# A nanobody against a DUF4258 domain-containing protein

Target, a DUF4258 domain-containing protein from Bdellovibrionota: MRREYQIKELRINGKVINKVIIDEHVDKHVDHIDDSLVLKIVTLLDGRDFTPIRNQDGFNYFATNINYECKCYKLVWLLENDYFYIGVITLFRDRRLE

Starting nanobody, numbered sequentially: QVQLVESGGGLVQAGGSLRLSCAASGFTSSSLKVAWYRQAPGKEREWVAAIQGEEGDTRYADSVKGRFTISRDNAKNTVYLQMNSLKPEDTAVYYCNVKVFIRPGKYENYWGQGTQVTVSA

Folding the sequences together gives this model.
Amino acid sequence: MRREYQIKELRINGKVINKVIIDEHVDKHVDHIDDSLVLKIVTLLDGRDFTPIRNQDGFNYFATNINYECKCYKLVWLLENDYFYIGVITLFRDRRLE
Amino acid sequence: QVQLVESGGGLVQAGGSLRLSCAASGFTSSSLKVAWYRQAPGKEREWVAAIQGEEGDTRYADSVKGRFTISRDNAKNTVYLQMNSLKPEDTAVYYCNVKVFIRPGKYENYWGQGTQVTVSA
């Protein structure tokens, strides 16, 4: 079952997006990561431009380092060409960057 | 069992209008992404418009914005493409595509057989 959230409008790569879908395998119990934290991290993408690390089958994939509350996270995420939603593939704390 | 049936294509003079229909059966979710694509002779298939979600959010390719409107009638399980101010460059086979969301990065795709639209000068 996928986790789908309506969010405030974010501007990413010049596109307005207001929905987040979180992959079911995003671990909710490691490093206090839950959907609330994922959504907070995603809102920090607002107003920014990103370069995909990969394009495959109409999906643009991104990996972004985000500092939040004195911790460093890596967000792996995607956009489709029609920009209906932000897809979250994984989120983890990367202590190597702290 | 999923079936898609397109209709509404034909021959029309430039400046005219057509309405395409995509009747879908075998789907149980209103959260499907339904899109129209088109393919002109000698060209790659290109995306035209999409409608997604219970709210019916829509997106359009720049080449058709302001001229085409995608809409949905949930009672009939049918998606429409209203094409106004048609131009000869809109001539193509138009395909209905339904995407069933599996997970971020993966859809199950279903395609219709296509319906020919021909716009004469």

All structures and binding outcomes here were computed, not measured.

## The CDR3 contacts

The first mutant combined F101R and P104G. The binder's F101 had rested on target R2 and I21, and P104 on target I21, D23 and G87. Applied to the starting design, the pair was predicted to strongly disfavor binding. No reliable pose emerged, perhaps because both substitutions removed nonpolar cover from target I21.

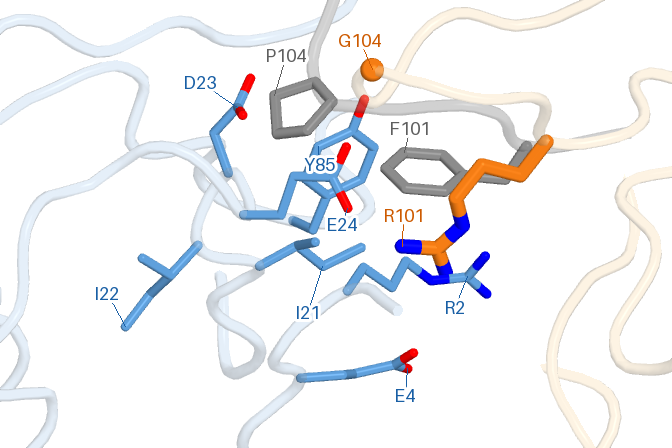
F101R and P104G overlaid on the earlier pose near target R2, I21 and D23, with old side chains gray, new ones orange and target residues blue. Each close-up shows one of several predicted models, with close polar atoms joined by dashes; a bond that most other predictions lack is treated as absent in the text.

Y107W replaced a tyrosine that lay against target F59 and hydrogen-bonded to target E80. When it was introduced, predicted binding declined. The pose was uncertain, but tryptophan is bulkier and lacks the hydroxyl that probably suited this spot.

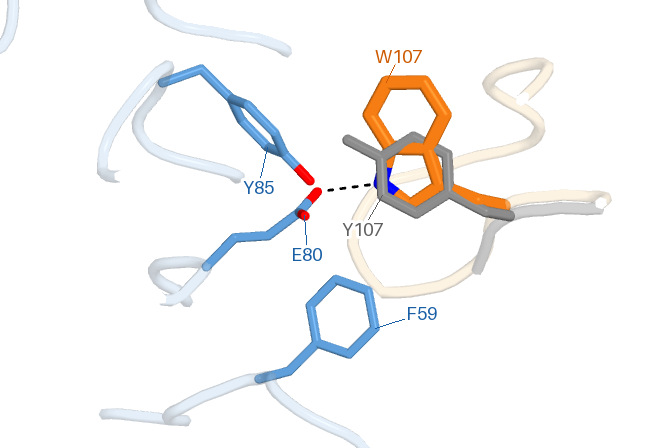
Y107W beside target F59, E80 and Y85.

F101W and Y107F changed the rings facing target R2/I21 and F59/E80, respectively. Modelling suggested they might render the binder less potent than the start. With no dependable pose, either the added bulk or the missing hydroxyl could have been responsible.

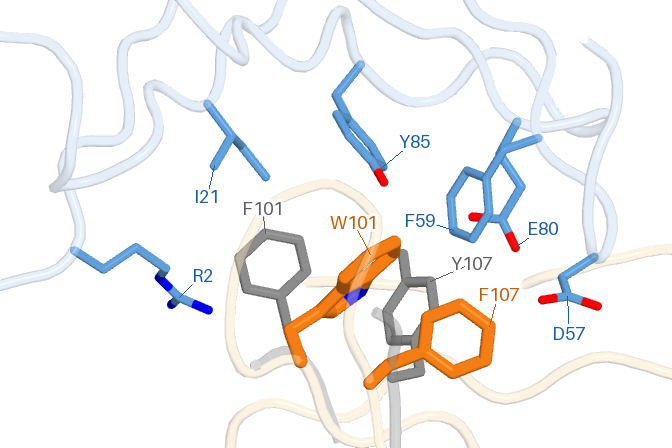
F101W and Y107F near target R2, I21, F59 and E80.

## CDR2 and the CDR3 loop

Q52Y, D57S and F101L came together. Binder Q52 and D57 had both touched target F84, while F101 lay on target R2 and I21. With these substitutions, the binder was expected to bind more tightly, and this became the best design so far. The pose shifted: Y52 met target D82, S57 had no steady partner, and L101 touched target Y85 and hydrogen-bonded through its backbone to target R2. Binder K33 lost its salt bridge to target D82. The new seating may have helped, but no single substitution could be credited.

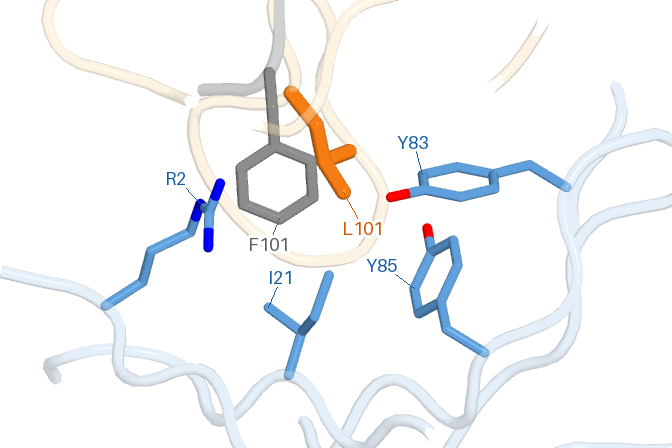
F101L among target R2, I21, Y83 and Y85.

Next came L101E and I102V, at the leucine on target R2 and Y85 and a neighbor that only grazed R2. For predicted binding, the pair was severely detrimental. No convincing pose formed; placing a carboxylate near the target's nonpolar surface may have been costly.

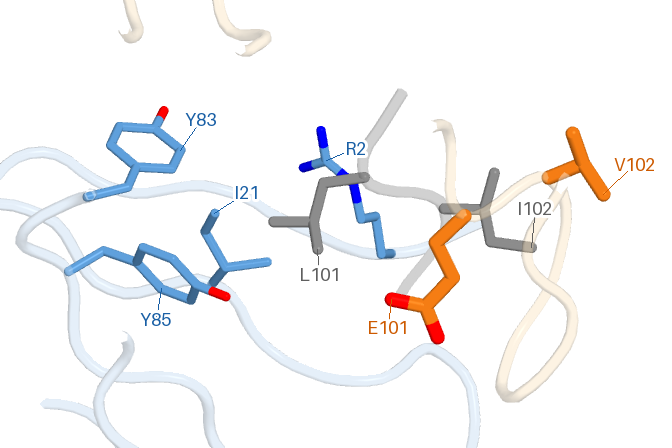
L101E and I102V overlaid on the earlier pose near target R2, I21 and Y85.

R103N and P104L altered an arginine that brushed target R2 and D23 and a proline sitting on target I21, I22, D23, L78 and G87. Applied to the best design so far, they favored binding in the model and were kept. L104 retained target I21, D23 and G87 and reached V88 and I89, while N103 only skimmed target R2. Binder K33 and Y52 gained polar bonds to target D82. Leucine plausibly filled the hydrophobic patch better, though it was not tested alone.

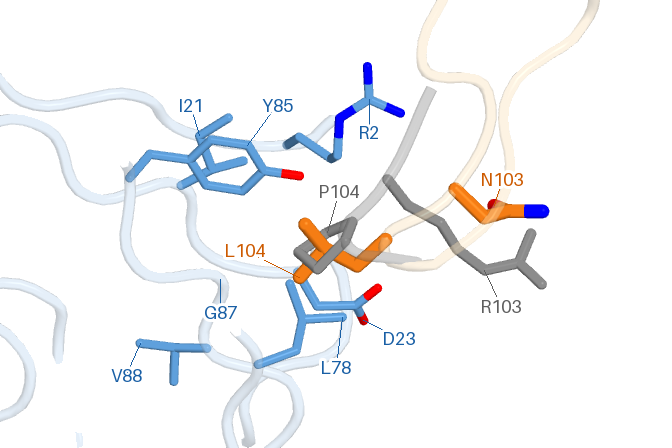
R103N and P104L near target R2, I21, G87 and V88.

G53D, N103G and L104Y changed two marginal contacts, with target Y83 and R2 respectively, plus the leucine on the target's I21 patch. When they were introduced, predicted binding fell sharply. The pose was unreliable; tyrosine may have been too large, though the other substitutions could have contributed.

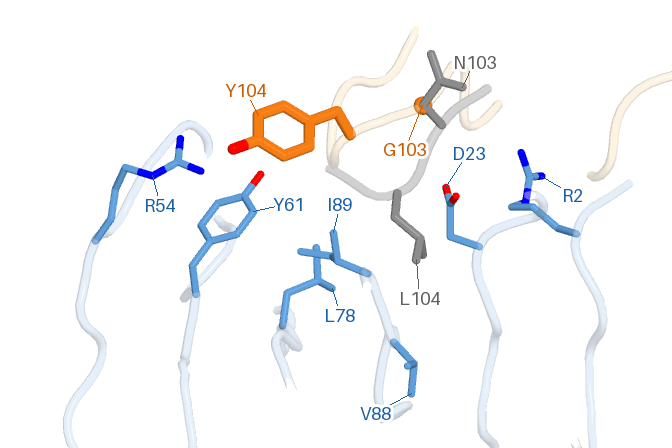
N103G and L104Y overlaid on the earlier pose near target R2, D23, V88 and I89.

## CDR1 and the target's charged residues

S29D, I102E and Y107H involved a serine grazing target R2, an isoleucine whose backbone bonded to it, and the tyrosine on target F59 and E80. The prediction was that they might leave the binder less potent than the best design so far. E102 and H107 preserved their contacts. D29 formed a salt bridge with target R2 but sat near target E4, which lost its hydrogen bond to binder S31. Repulsion may have offset the new bridge.

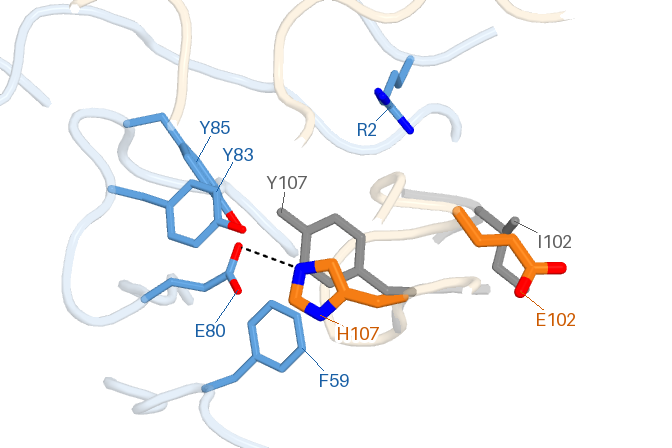
I102E and Y107H near target R2, F59 and E80.

S31Q and Y52I replaced the serine bonded to target E4 and the tyrosine touching target D82 and Y83. With both, the binder was expected to bind less tightly. Q31 leaned on target Y85, I52 kept only target Y83, and binder K33 lost its bridge to target D82. The missing polar links probably mattered.

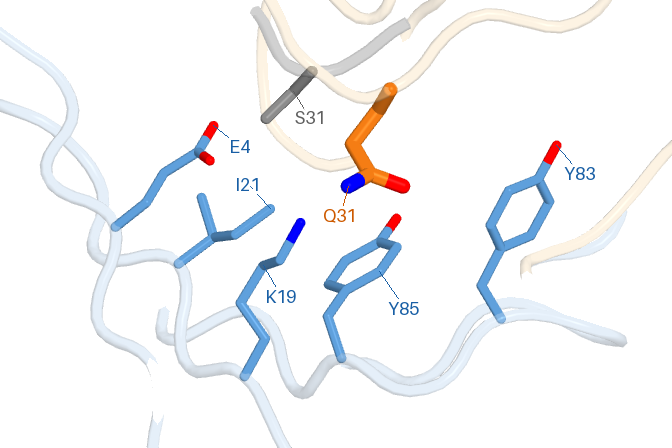
S31Q near target E4, K19 and Y85.

L101K, N103H and G105E affected the leucine backbone-bonded to target R2, the asparagine skimming it, and a glycine just within reach of target F59, Y61 and L78. For modelled binding, the set was highly detrimental. Yet K101 bridged to target E80 and bonded to Y85, and E105 lay on target F59 and Y61, while H103 stayed marginal. Burying those charges, and losing bonds to target E4 and D82, may have outweighed the gains.

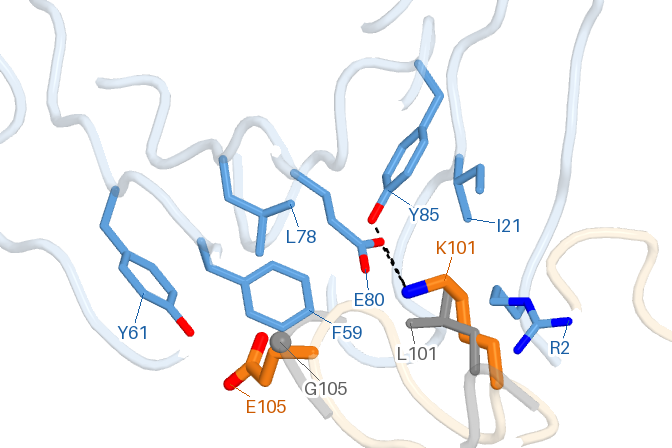
L101K and G105E near target F59, Y61, E80 and Y85.

K33N and L104F replaced the lysine bridging target E80 and D82 and the leucine on target I21 and V88. Applied to the best design so far, they heavily disfavored predicted binding. No trustworthy pose remained; lost charge pairing or crowding by the ring could explain it.

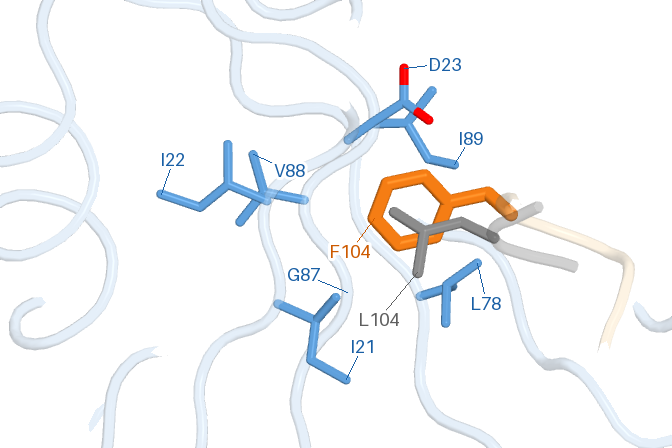
L104F beside target I21, G87, V88 and I89.

## The target's aromatic surface and its edges

R59S and G105Y changed an arginine bonded to the backbone of target D82 and the glycine near target F59, Y61 and L78. When they were introduced, computed binding dropped steeply. The complex could not be placed reliably, perhaps because tyrosine had no room or the arginine's bond was needed.

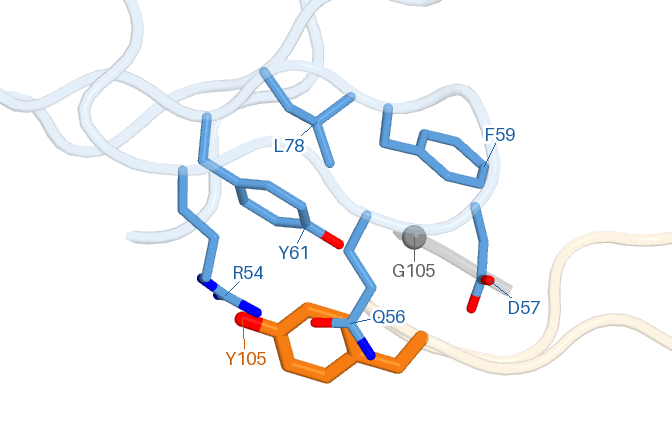
G105Y overlaid on the earlier pose near target F59, Y61 and L78.

Y52E, L101F and L104P altered the residues on target D82/Y83, R2 and the I21 patch, respectively. The model suggested they might render the binder far less potent. F101 and P104 regained contacts resembling those at the start, but E52 found no steady partner. Exchanging a ring for an acid near target D82 was a plausible cause.

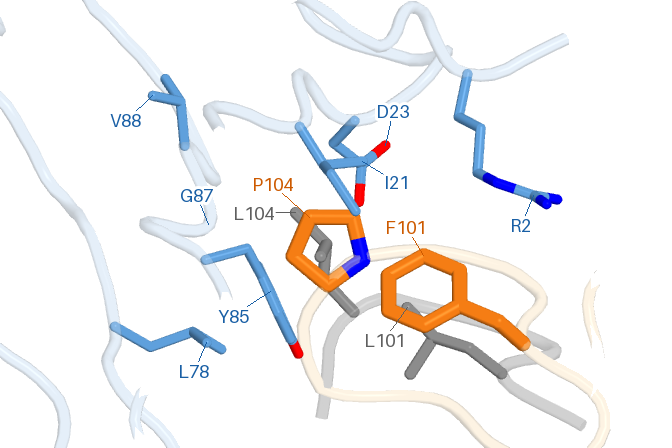
L101F and L104P near target R2, I21, Y85 and G87.

S31D changed only the serine hydrogen-bonded to target E4. With it, the binder was expected to bind more tightly, making this the best design so far. D31 formed a salt bridge with target K19, apparently outweighing its closeness to the like-charged target E4. Binder Y52 left target D82 for K19, and binder K33 and A50 settled onto target F84.

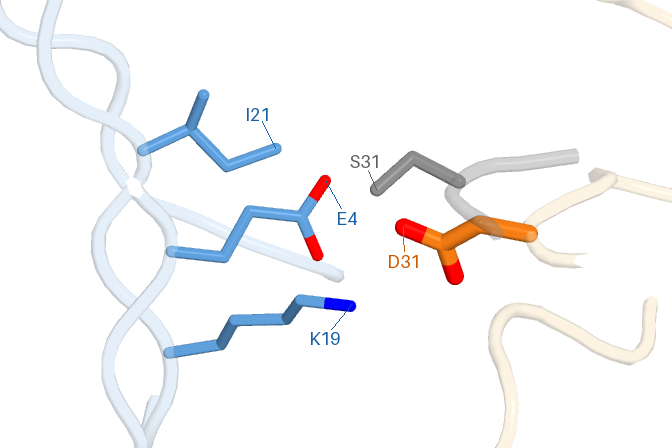
S31D with target E4, K19 and I21.

S57D and L101F restored two starting residues, replacing a serine now on target F84 and the leucine on target R2. For predicted binding, the reversal was detrimental. Both still touched those partners, but the backbone bonds from binder positions 101 and 102 to target R2 vanished, as did binder Y107's bond to target E80. The larger ring may have nudged CDR3 out of place.

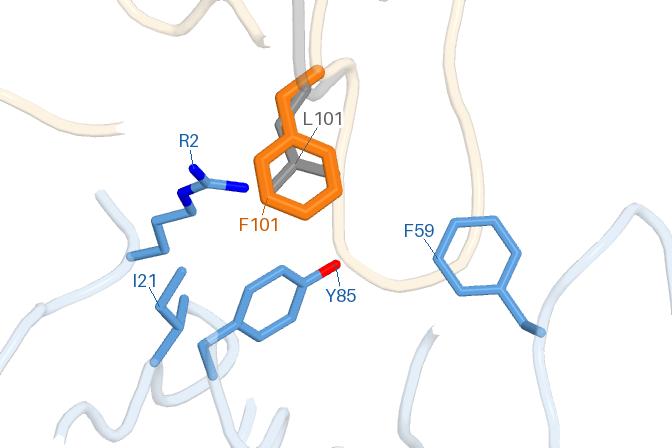
L101F near target R2, I21, F59 and Y85.

G105L added a side chain where glycine had only skirted target F59, Y61 and L78. Applied to the best design so far, it was predicted to strongly disfavor binding. The binder moved, putting L105 on target I89 and pulling Y52 off target K19 and Y85. The previous pose probably had no space for leucine.

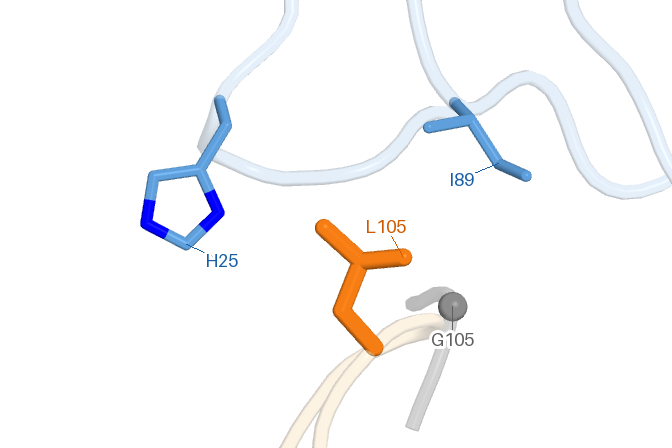
G105L near target H25 and I89, with the old binder overlaid on the new pose.

E55D and G105W shortened a glutamate salt-bridged to target K19 and enlarged that same glycine. When they were introduced, modelled binding deteriorated greatly. No credible pose resulted. Crowding at 105 would fit the earlier mutants, although aspartate might also have fallen short of target K19.

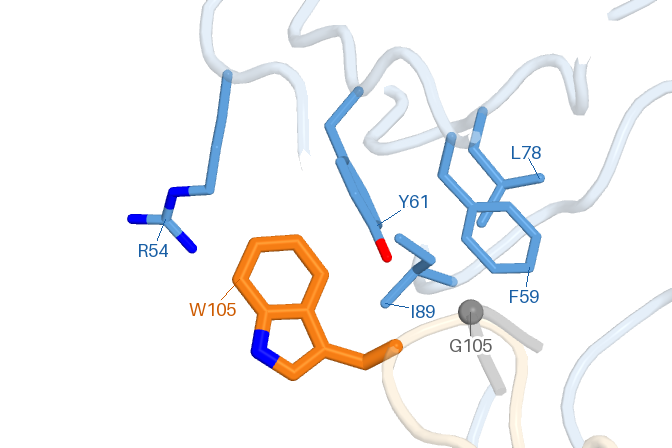
G105W near target F59, Y61 and L78.

Y52I, this time alone, removed the ring lying against target K19, F84 and Y85. The prediction was that it might make the binder much less potent. The pose shifted, I52 touched only target D82, and binder K33 and A50 left target F84. The broad ring had likely helped seat CDR2.

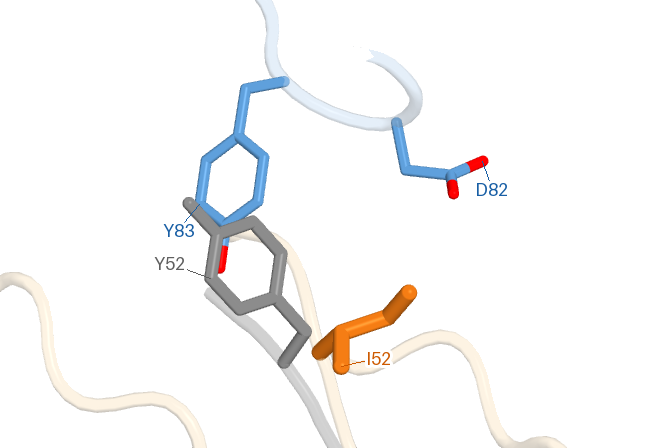
Y52I near target D82 and Y83, with the old binder overlaid on the new pose.

## What this target wants

The best design overall carried S31D, Q52Y, D57S, F101L, R103N and P104L. Its modelled interface was confident, and its predicted binding far better than the start's.

Final sequence: QVQLVESGGGLVQAGGSLRLSCAASGFTSSDLKVAWYRQAPGKEREWVAAIYGEEGSTRYADSVKGRFTISRDNAKNTVYLQMNSLKPEDTAVYYCNVKVLINLGKYENYWGQGTQVTVSA

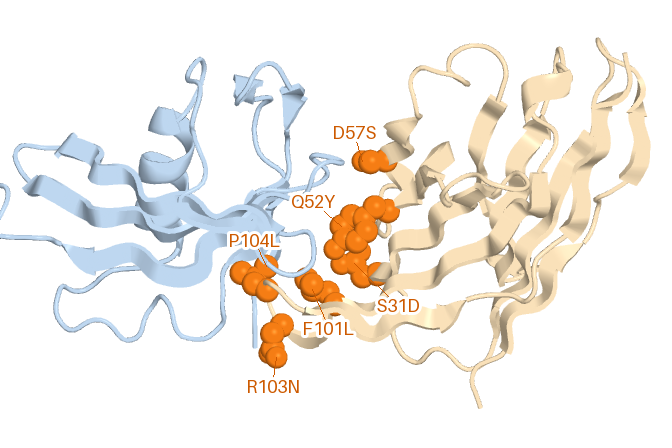
The final complex, with the target pale blue, the binder pale orange and side chains that differ from the start as orange spheres.

In CDR3, the predictions favored leucine at 104 on target I21, G87 and V88, leucine at 101 with the backbones of 101 and 102 bonded to target R2, and tyrosine at 107 against target F59 and E80. Elsewhere they favored binder D31 and E55 pairing with target K19, binder K33 bridging target E80 and D82, binder R59 bonding to the target's backbone at D82 and Y83, and binder Y52 covering target K19, F84 and Y85.

Single substitutions argued against leucine at binder position 105, isoleucine at 52 and tryptophan at 107. Combined mutants suggested, less firmly, keeping glycine at 105 and avoiding charges at 101 and aromatic rings at 104. A new salt bridge was no guarantee of better predicted binding when existing contacts were lost with it.